Client: The target is a high-potential iron-sulfur protein from Gammaproteobacteria.

Target sequence: MEPDQSTGEQPTESSAADADADAADAQAGSQDASANETQPKLSEDSPQAKRLAYVHDADDVIASEQPRYEEGQQCTNCQLYQGTPDDEWAGCPLFAGKLVKGTGWCNAYAPRSG

Starting antibody Fv: VH: QVQLQESGPGLVAPSQSLSITCTVSGFSRIEPISNWVRQPPGKGLEWLGMILSNGITSYNSALKSRLSISKDNSKSQVFLKMNSLHTDDTARYYCARIDEDFDEYWGQGTTLTVSS VL: DIVLTQSPASLSASVGETVTITCRASGNIGKLLAWYQQKQGKSPQLLVYSTSSLDDGVPSRFSGSGSGTQYSLKINSLQPEDFGSYYCQHDDVFLSTFGGGTKLEIK

Predicted starting complex, target first:
């Protein structure tokens, strides 16, 4: 019996390469069988992360320097996040080939539909 | 070696439409962000808009009603369309792309002249 | 939209001098500011991103600084190849703007 598949939203259309979203062992929490699990994690010190002011934890955002930041914003509720809210790490089209942390934030944040 | 090349019509009459193509050649790369920028003769740079790898676009607010940016990933091409051209749209049009290694590439630009 | 005001609009300086170009934003841009160099007849070239990070291959005589609404580009010990136009850019992914430019001429 699969009592529990309602935990997340599907990624945006650009994530069509995620071929196996419903086959993942979501109960393990550390890894799933999706195409994204072998990708390296984005470093906060990388040039792309610095350019978009990416941080692994939205609580580390300095609000006075990030005029777009609002409390509660994080990758798991961003339109660009290619995982479910339960995924600790998932892809983002701005950081192709890298995983972002679900609690993270960057200045390109775009809320899921309002 | 990665190179960007803009191609467009060169000369267009007022009120007509523009279509410019930016083509990437060289190594195949994932390019998450593509931008269009123009520069009127003797003047500064003006950002026009961008497209993300997933197709999301955003535009310069003053020009938004006349612009459309699209892409064809299978051909490594990004397109700029601009409607209702004015003589003030005369400029050199550049594409600029940022790849996944955060290397930034600019084309040489292509000149558009809007004249009757 | 953010408006960037660059000053001065033009500047003459001698080889070996140190110059500073400023960029003022109409609102807080959170250090999302880049600097470009454009030589006559060429495409713009990125010098600095995120206020102070030098792009690969950019000489260390270039440095950027600032926060909030006030930013600057400093060029120590000017070289003949440094003359041209300089632009600041607020490089917000979704809505970007350029400053009006500074033309740097060598005396």
């Amino acid at each position: 019996m699969e009592p529990d598949q309602s935990t997340g939203e599907q990624p945006t259309e650009s994530s069509a390469a995620d071929a196996d979203a419903d086959a993942a062992d979501a109960q393990a929490g550390s890894q799933d069988a999706s195409a994204n699990e072998t990708q390296p994690k984005l470093s906060e010190d990388s040039p792309q992360a610095k350019r978009l002011a990416y941080v692994h934890d939205a609580d580390d955002v300095i609000a006075s320097e990030q005029p777009r930041y609002e409390e509660g914003q994080q990758c798991t509720n961003c339109q660009l996040y290619q995982g479910t809210p339960d995924d600790e790490w998932a892809g983002c089209p701005l950081f192709a080939g890298k995983l972002v942390k679900g609690t993270g934030w960057c200045n390109a944040y775009a809320p899921r539909s309002g | 070696q990665v190179q960007l090349q803009e191609s467009g019509p060169g000369l267009v009459a007022p009120s007509q439409s523009l279509s410019i193509t930016c083509t990437v050649s060289g190594f195949s790369r994932i390019e998450p962000i593509s931008n269009w920028v123009r520069q009127p003769p003797g003047k500064g740079l003006e950002w026009l808009g961008m497209i993300l790898s997933n197709g999301i676009t955003s535009y310069n607010s003053a020009l938004k009603s006349r612009l459309s940016i699209s892409k064809d990933n299978s051909k490594s091409q990004v397109f700029l369309k601009m409607n209702s051209l004015h003589t003030d749209d005369t400029a050199r049009y550049y594409c600029a792309r940022i790849d996944e290694d955060f290397d930034e590439y600019w084309g040489q630009g292509t000149t558009l002249t809007v004249s009757s | 939209d953010i408006v960037l005001t660059q000053s001065p609009a033009s500047l003459s300086a001698s080889v070996g001098e140190t110059v500073t170009i400023t960029c003022r934003a109409s609102g807080n841009i959170g250090k999302l500011l880049a600097w470009y160099q454009q030589k006559q007849g060429k495409s713009p070239q990125l010098l600095v991103y995120s206020t102070s990070s030098l792009d690969d291959g950019v000489p260390s005589r270039f440095s950027g600084s600032g926060s909030g609404t006030q930013y600057s580009l400093k060029i120590n010990s000017l070289q003949p190849e440094d003359f041209g136009s300089y632009y600041c850019q607020h490089d917000d992914v979704f809505l970007s703007t350029f400053g009006g430019g500074t033309k740097l001429e060598i005396k």

Consultant: Every structure and effect on binding here is a model's prediction, and nothing is measured.

Client: With each chain numbered sequentially, what does the first trial, light K31R, do?

Consultant: It is predicted to leave binding about the same. In CDR-L1, lysine and arginine both lie against the target's Glu65 and both carry a positive charge. The starting design remains the running best.

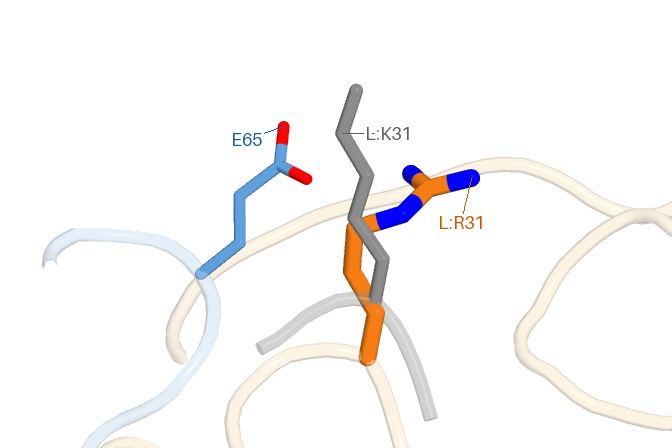
Light K31R beside target Glu65, with the old side chain gray, the new one orange and target residues blue. Throughout, dashed lines are the polar contacts of just the one model drawn; the discussion ignores those that don't recur across predictions.

Client: What about heavy I30T with light Y49F?

Consultant: The pair is predicted to improve binding and becomes the running best. In CDR-H1, the smaller threonine only grazes target Ala96, where isoleucine packed. Light framework residue 49 sheds its hydroxyl and its contact with target Pro47, but stays against Arg51. Heavy Phe102 replaces light Val93 against target Leu52, and light Phe94 reaches target Ala110. Neither mutation can be credited separately.

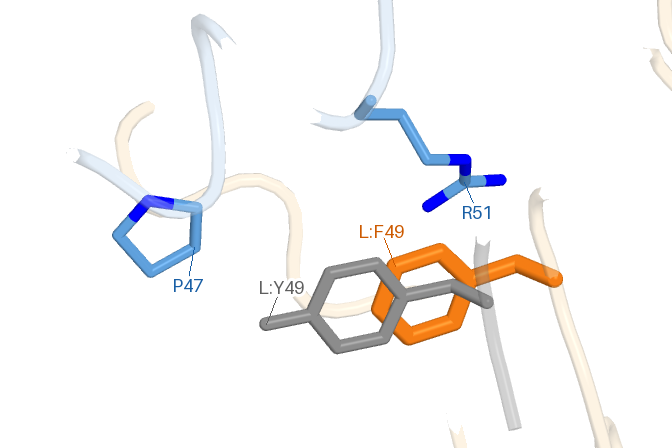
Light Y49F with target Pro47 and Arg51.

Client: And heavy R29K?

Consultant: It is computed to be neutral and is not kept. Neither basic side chain at this CDR-H1 position holds a lasting contact with the target.

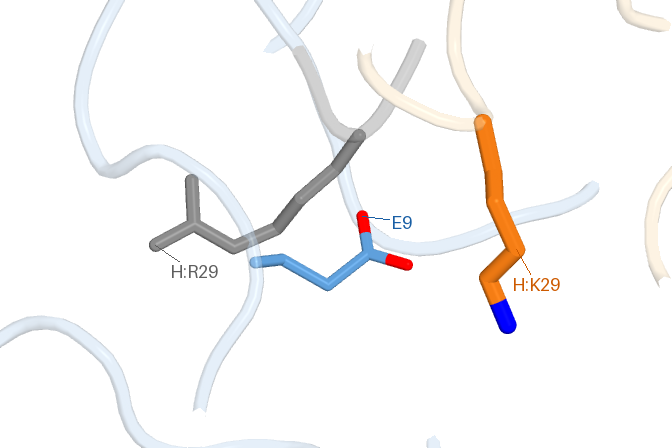
Heavy R29K near target Glu9, with the old binder overlaid on the new pose.

Client: How does heavy F102M fare?

Consultant: The design is less likely to bind, by the model, so phenylalanine stays. In CDR-H3, methionine meets the same helical target residues, Gln48, Arg51 and Leu52, and its backbone adds a hydrogen bond to Arg51. A rigid, flat ring may suit this surface better than a flexible chain.

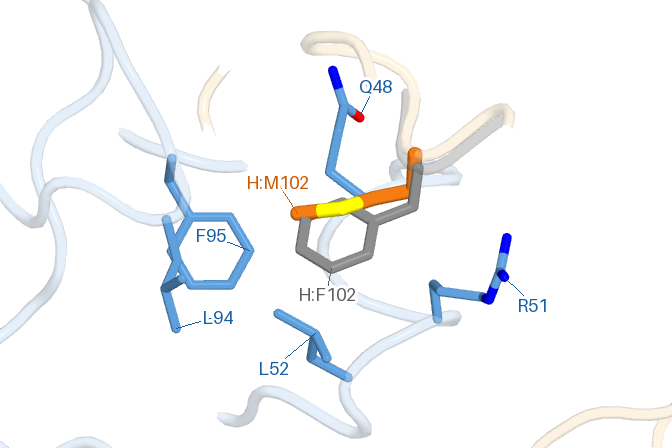
Heavy F102M with target Gln48, Arg51 and Leu52, the old binder overlaid on the new pose.

Client: What comes of light D92Y?

Consultant: It is computed to be favorable and joins the running best. This CDR-L3 residue gives up its salt bridge with target Arg68 but still packs against it, while light His90 gains a hydrogen bond to that arginine. Heavy Thr30 also settles against target Ala96. An aromatic face on arginine, with a polar partner alongside, plausibly outweighs the lost charge pair.

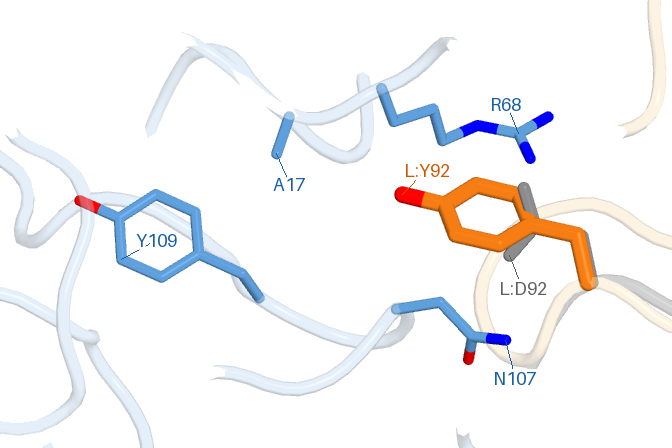
Light D92Y with target Arg68, Asn107 and Tyr109, the old binder overlaid on the new pose.

Client: Next is heavy L52F/D101G with light F49N.

Consultant: This set is predicted to impair binding severely and is dropped. Heavy Phe52 in CDR-H2 keeps leucine's contacts with target Leu80 and Leu94, heavy 101 in CDR-H3 still skims Gln48, and light Asn49 meets Arg51 without a ring. As the pose shifts, heavy Pro32 leaves target Leu94 and heavy Glu104 loses its salt bridge to Arg51. No single cause can be isolated.

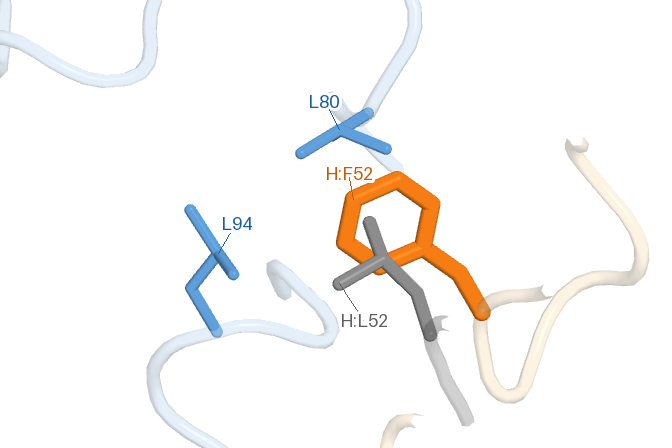
Heavy L52F with target Leu80 and Leu94.

Client: And light N28Y/F49P/H90D?

Consultant: The combination is computed to be unfavorable and is set aside. Tyr28 in CDR-L1 still rests on target Pro67, Pro49 stays against Arg51, and Asp90 in CDR-L3 turns histidine's hydrogen bond with Arg68 into a salt bridge. Those contacts do not explain the decline, though proline could strain the framework backbone.

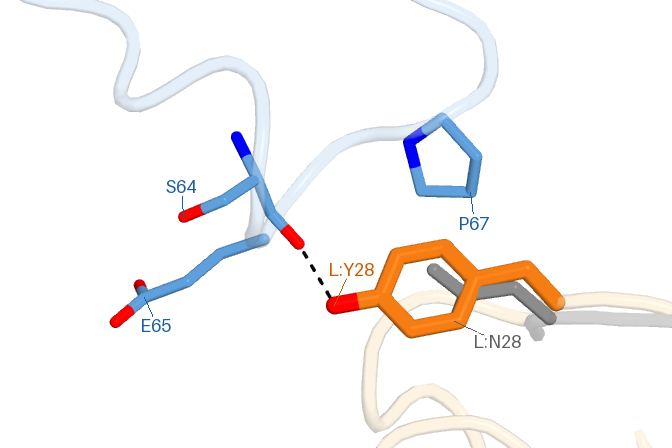
Light N28Y with target Ser64, Glu65 and Pro67.

Client: What happens with heavy I33E and light G30A/Y92L?

Consultant: They are predicted to impair binding, so none is kept. Heavy 33 in CDR-H1 trades nonpolar packing on target Leu94 for a salt bridge with Arg51. Light Ala30 in CDR-L1 only brushes the target, like the glycine, and light Leu92 meets Arg68 and Asn107 without an aromatic face. The antibody adopts a different pose, perhaps because the old one relied on the isoleucine or tyrosine.

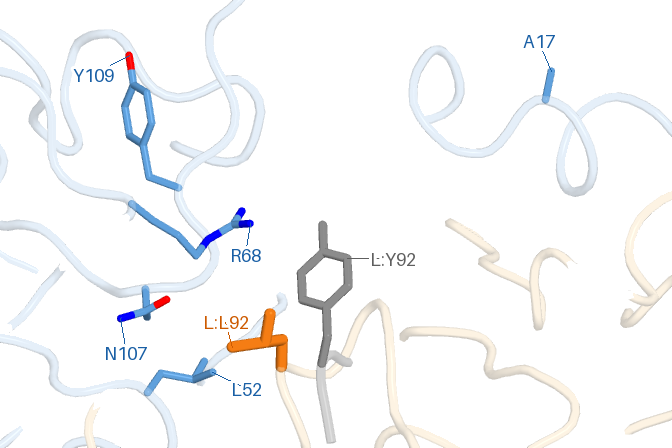
Light Y92L with target Arg68, Asn107 and Tyr109.

Client: How about heavy R29K together with light S96P?

Consultant: By the model, this design is about as likely to bind, and the running best stands. Neither heavy 29 nor light 96, in CDR-L3, engages the target steadily before or after.

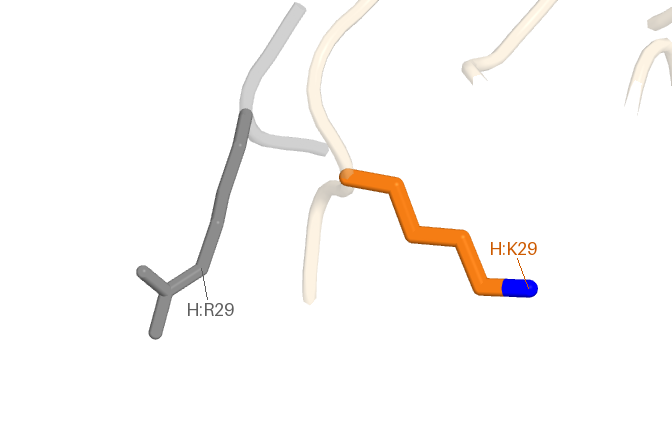
Heavy R29K, with no target residue near enough to draw.

Client: Then heavy N54D/S58A with light F94I?

Consultant: These are computed to be strongly unfavorable and are discarded. In CDR-H2, Asp54 nearly loses asparagine's contact with target Pro93, while position 58 remains out of contact. In CDR-L3, isoleucine gives up phenylalanine's packing on target Ala108 and Ala110. Heavy Glu100 also loses a backbone hydrogen bond to target Gln48. Lost packing is a plausible cause, but any of the mutations could contribute.

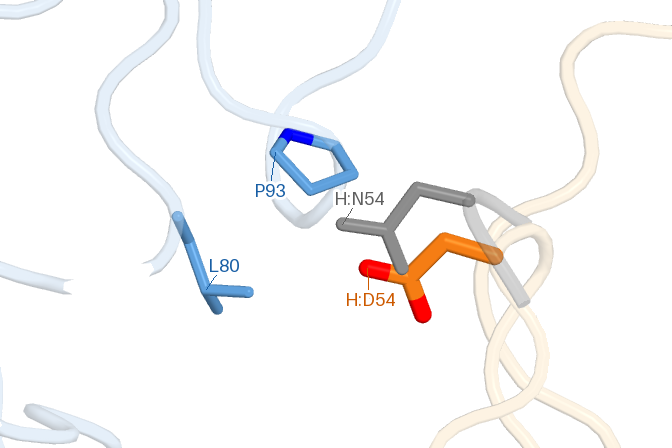
Heavy N54D with target Leu80 and Pro93.

Client: What if heavy F102M is paired with light F94Q?

Consultant: The design is far less likely to bind, by the model, and both phenylalanines stay. Heavy Met102 lets go of target Leu52. Light Gln94 hydrogen-bonds to the backbone of target Ala108 but loses the packing on both alanines. F102M alone was a smaller setback on an earlier design, suggesting that removing the light-chain ring adds to the cost.

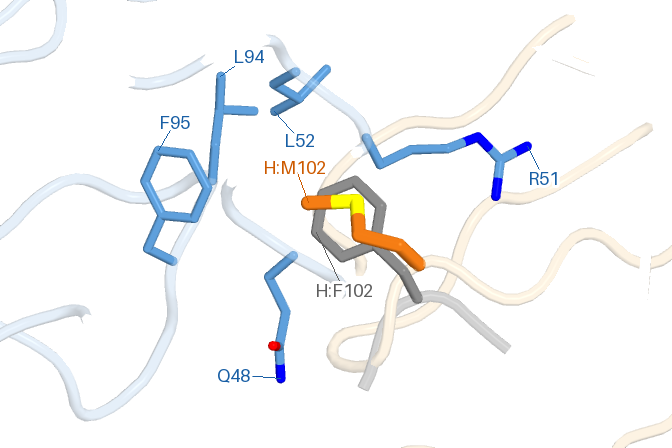
Heavy F102M with target Gln48, Arg51 and Leu52.

Client: Does light K31R behave differently on the current running best?

Consultant: Again it is computed to be neutral and is left out. In this design, neither lysine nor arginine maintains contact with the target.

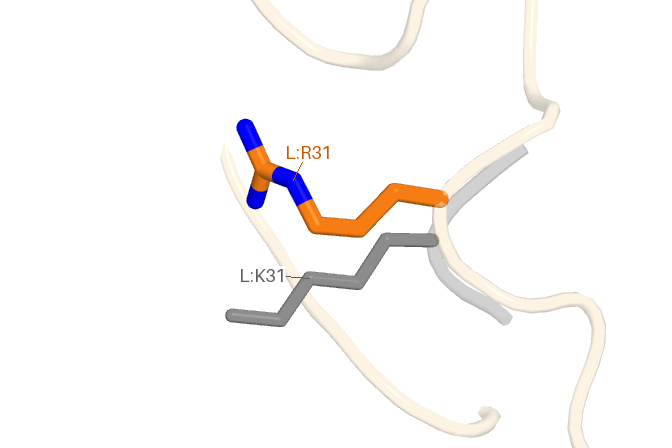
Light K31R, with no target residue within drawing range.

Client: What about heavy I56V/E104D?

Consultant: Predicted binding hardly moves, so the running best is unchanged. The shorter valine in CDR-H2 only grazes target Gln79, where isoleucine packed. In CDR-H3, aspartate preserves glutamate's salt bridge with Arg51. Both trims appear to be tolerated.

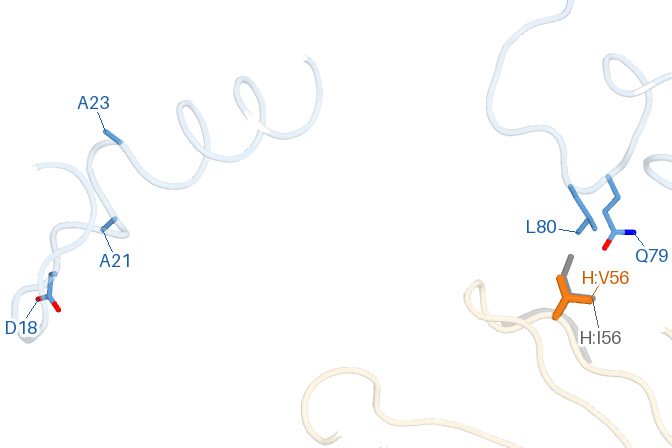
Heavy I56V with target Gln79 and Leu80.

Client: And heavy I56F with light Y92T?

Consultant: This pair is predicted to impair binding and is not carried forward. Heavy Phe56 still contacts target Gln79 and light Thr92 still contacts Arg68, but light His90 loses its hydrogen bond to Arg68 and heavy Pro32 slips off Leu94. That fits a preference for tyrosine at light 92, although the bulkier heavy 56 may also matter.

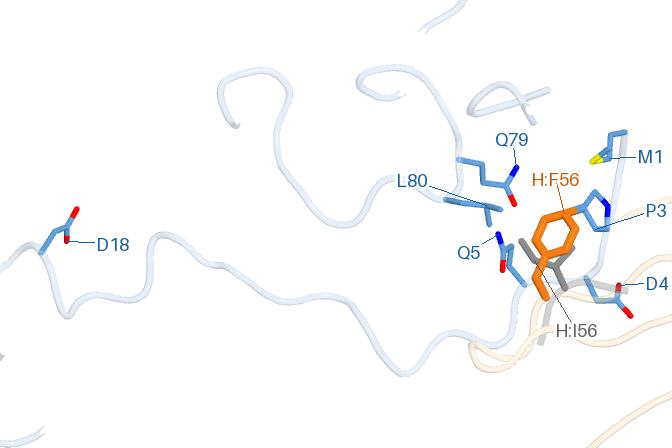
Heavy I56F with target Gln79 and Leu80.

Client: What does light L32Q do?

Consultant: It is predicted to make no real difference to binding and is not adopted here. Leucine in CDR-L1 only skirts the target, whereas glutamine hydrogen-bonds to Arg68 and Asn107 and packs on the latter. The new bonds may merely repay the cost of stripping water from polar groups.

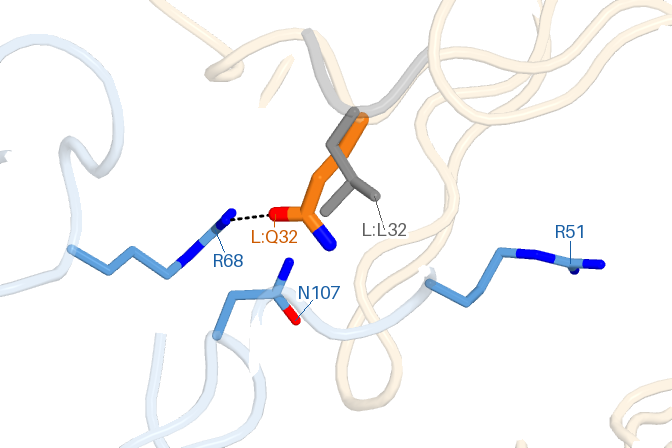
Light L32Q with target Arg51, Arg68 and Asn107.

Client: How does heavy S58Q turn out?

Consultant: It is computed to be highly unfavorable, so serine stays. Neither residue has a stable target contact from this CDR-H2 position. The pose shifts, but the contacts do not account for so large a drop.

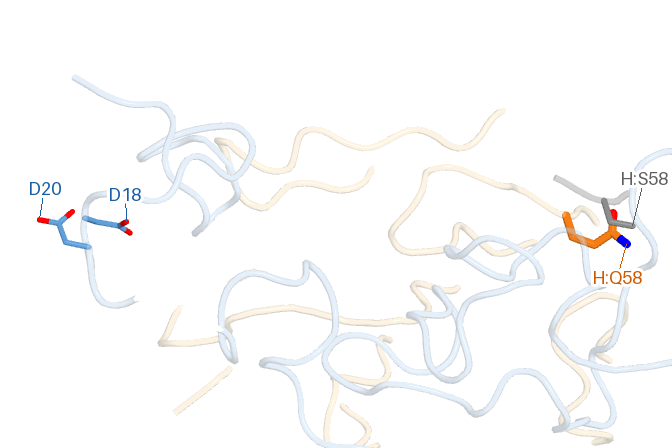
Heavy S58Q near target Asp18 and Asp20.

Client: What about heavy P32I with light L32Q/F94W?

Consultant: The design is more likely to bind, by the model, and becomes the running best. Light Trp94 keeps target Ala108 and Ala110, extends to Gln79 and Leu80, and hydrogen-bonds to the Ala108 backbone. Heavy Ile32 in CDR-H1 packs on Leu94 as proline did, and light Gln32 again bonds to Arg68 and Asn107. Heavy Asp101 replaces Glu100 as a hydrogen-bond partner of target Gln48, and the Glu104 salt bridge disappears. Tryptophan's broad ring is an appealing explanation, since L32Q alone was neutral, but no trial separates it from P32I.

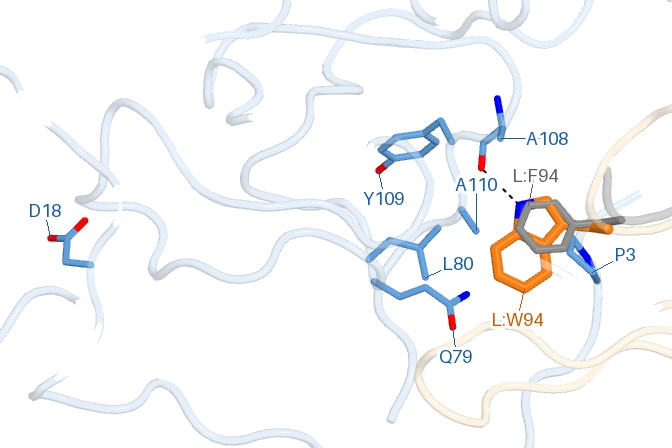
Light F94W with target Gln79, Leu80, Ala108 and Ala110.

Client: And light L95V?

Consultant: It is computed to be neutral and is not kept. Neither side chain at this CDR-L3 position makes sustained contact with the target.

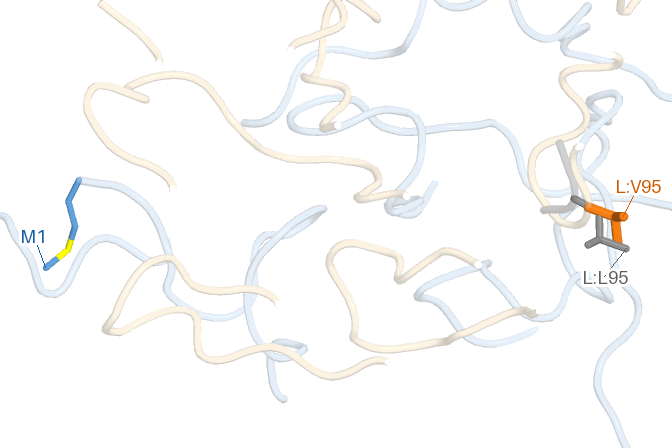
Light L95V near target Met1.

Client: Which design is best overall?

Consultant: The one carrying heavy I30T/P32I and light L32Q/Y49F/D92Y/F94W. It is predicted to bind far better than the start, and its modelled interface is confident.

Final sequence: VH: QVQLQESGPGLVAPSQSLSITCTVSGFSRTEIISNWVRQPPGKGLEWLGMILSNGITSYNSALKSRLSISKDNSKSQVFLKMNSLHTDDTARYYCARIDEDFDEYWGQGTTLTVSS VL: DIVLTQSPASLSASVGETVTITCRASGNIGKQLAWYQQKQGKSPQLLVFSTSSLDDGVPSRFSGSGSGTQYSLKINSLQPEDFGSYYCQHDYVWLSTFGGGTKLEIK

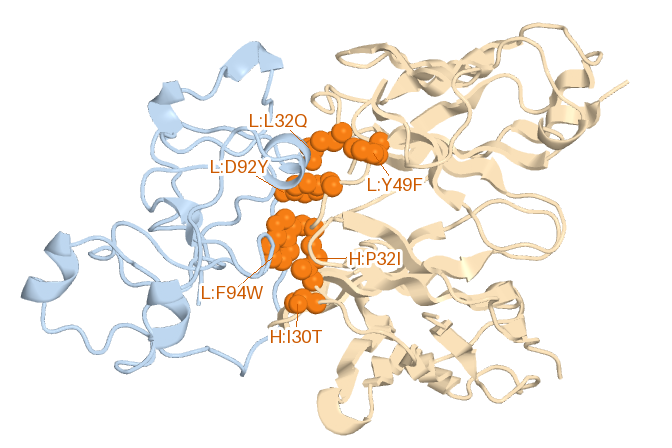
The final complex, with the target pale blue, the binder pale orange and side chains that differ from the start as orange spheres.

Client: So what does this target want from a binder?

Consultant: The predictions favor aromatic side chains at the main contacts. Heavy Phe102 covers the target's helical Gln48, Arg51 and Leu52, with light Phe49 also against Arg51. Light Tyr92 lies on target Arg68, supported by hydrogen bonds from light His90 and Gln32. Light Trp94 spans the target loops bearing Gln79, Leu80, Ala108 and Ala110. The target's Leu94 and Leu80 take nonpolar partners in heavy Ile32, Ile33 and Leu52, while heavy Asn54 rests on Pro93.

The predictions disfavor methionine at heavy 102 and glutamine at heavy 58. Designs that remove the rings at light 49, 92 or 94 also fare worse, though always alongside other mutations. Extra bulk is no general remedy, since designs with phenylalanine at heavy 52 or 56 decline too. Finally, avoid trading packing for charge pairs with the target's arginines: designs that gain such a salt bridge fall back in the model, while some that give one up improve.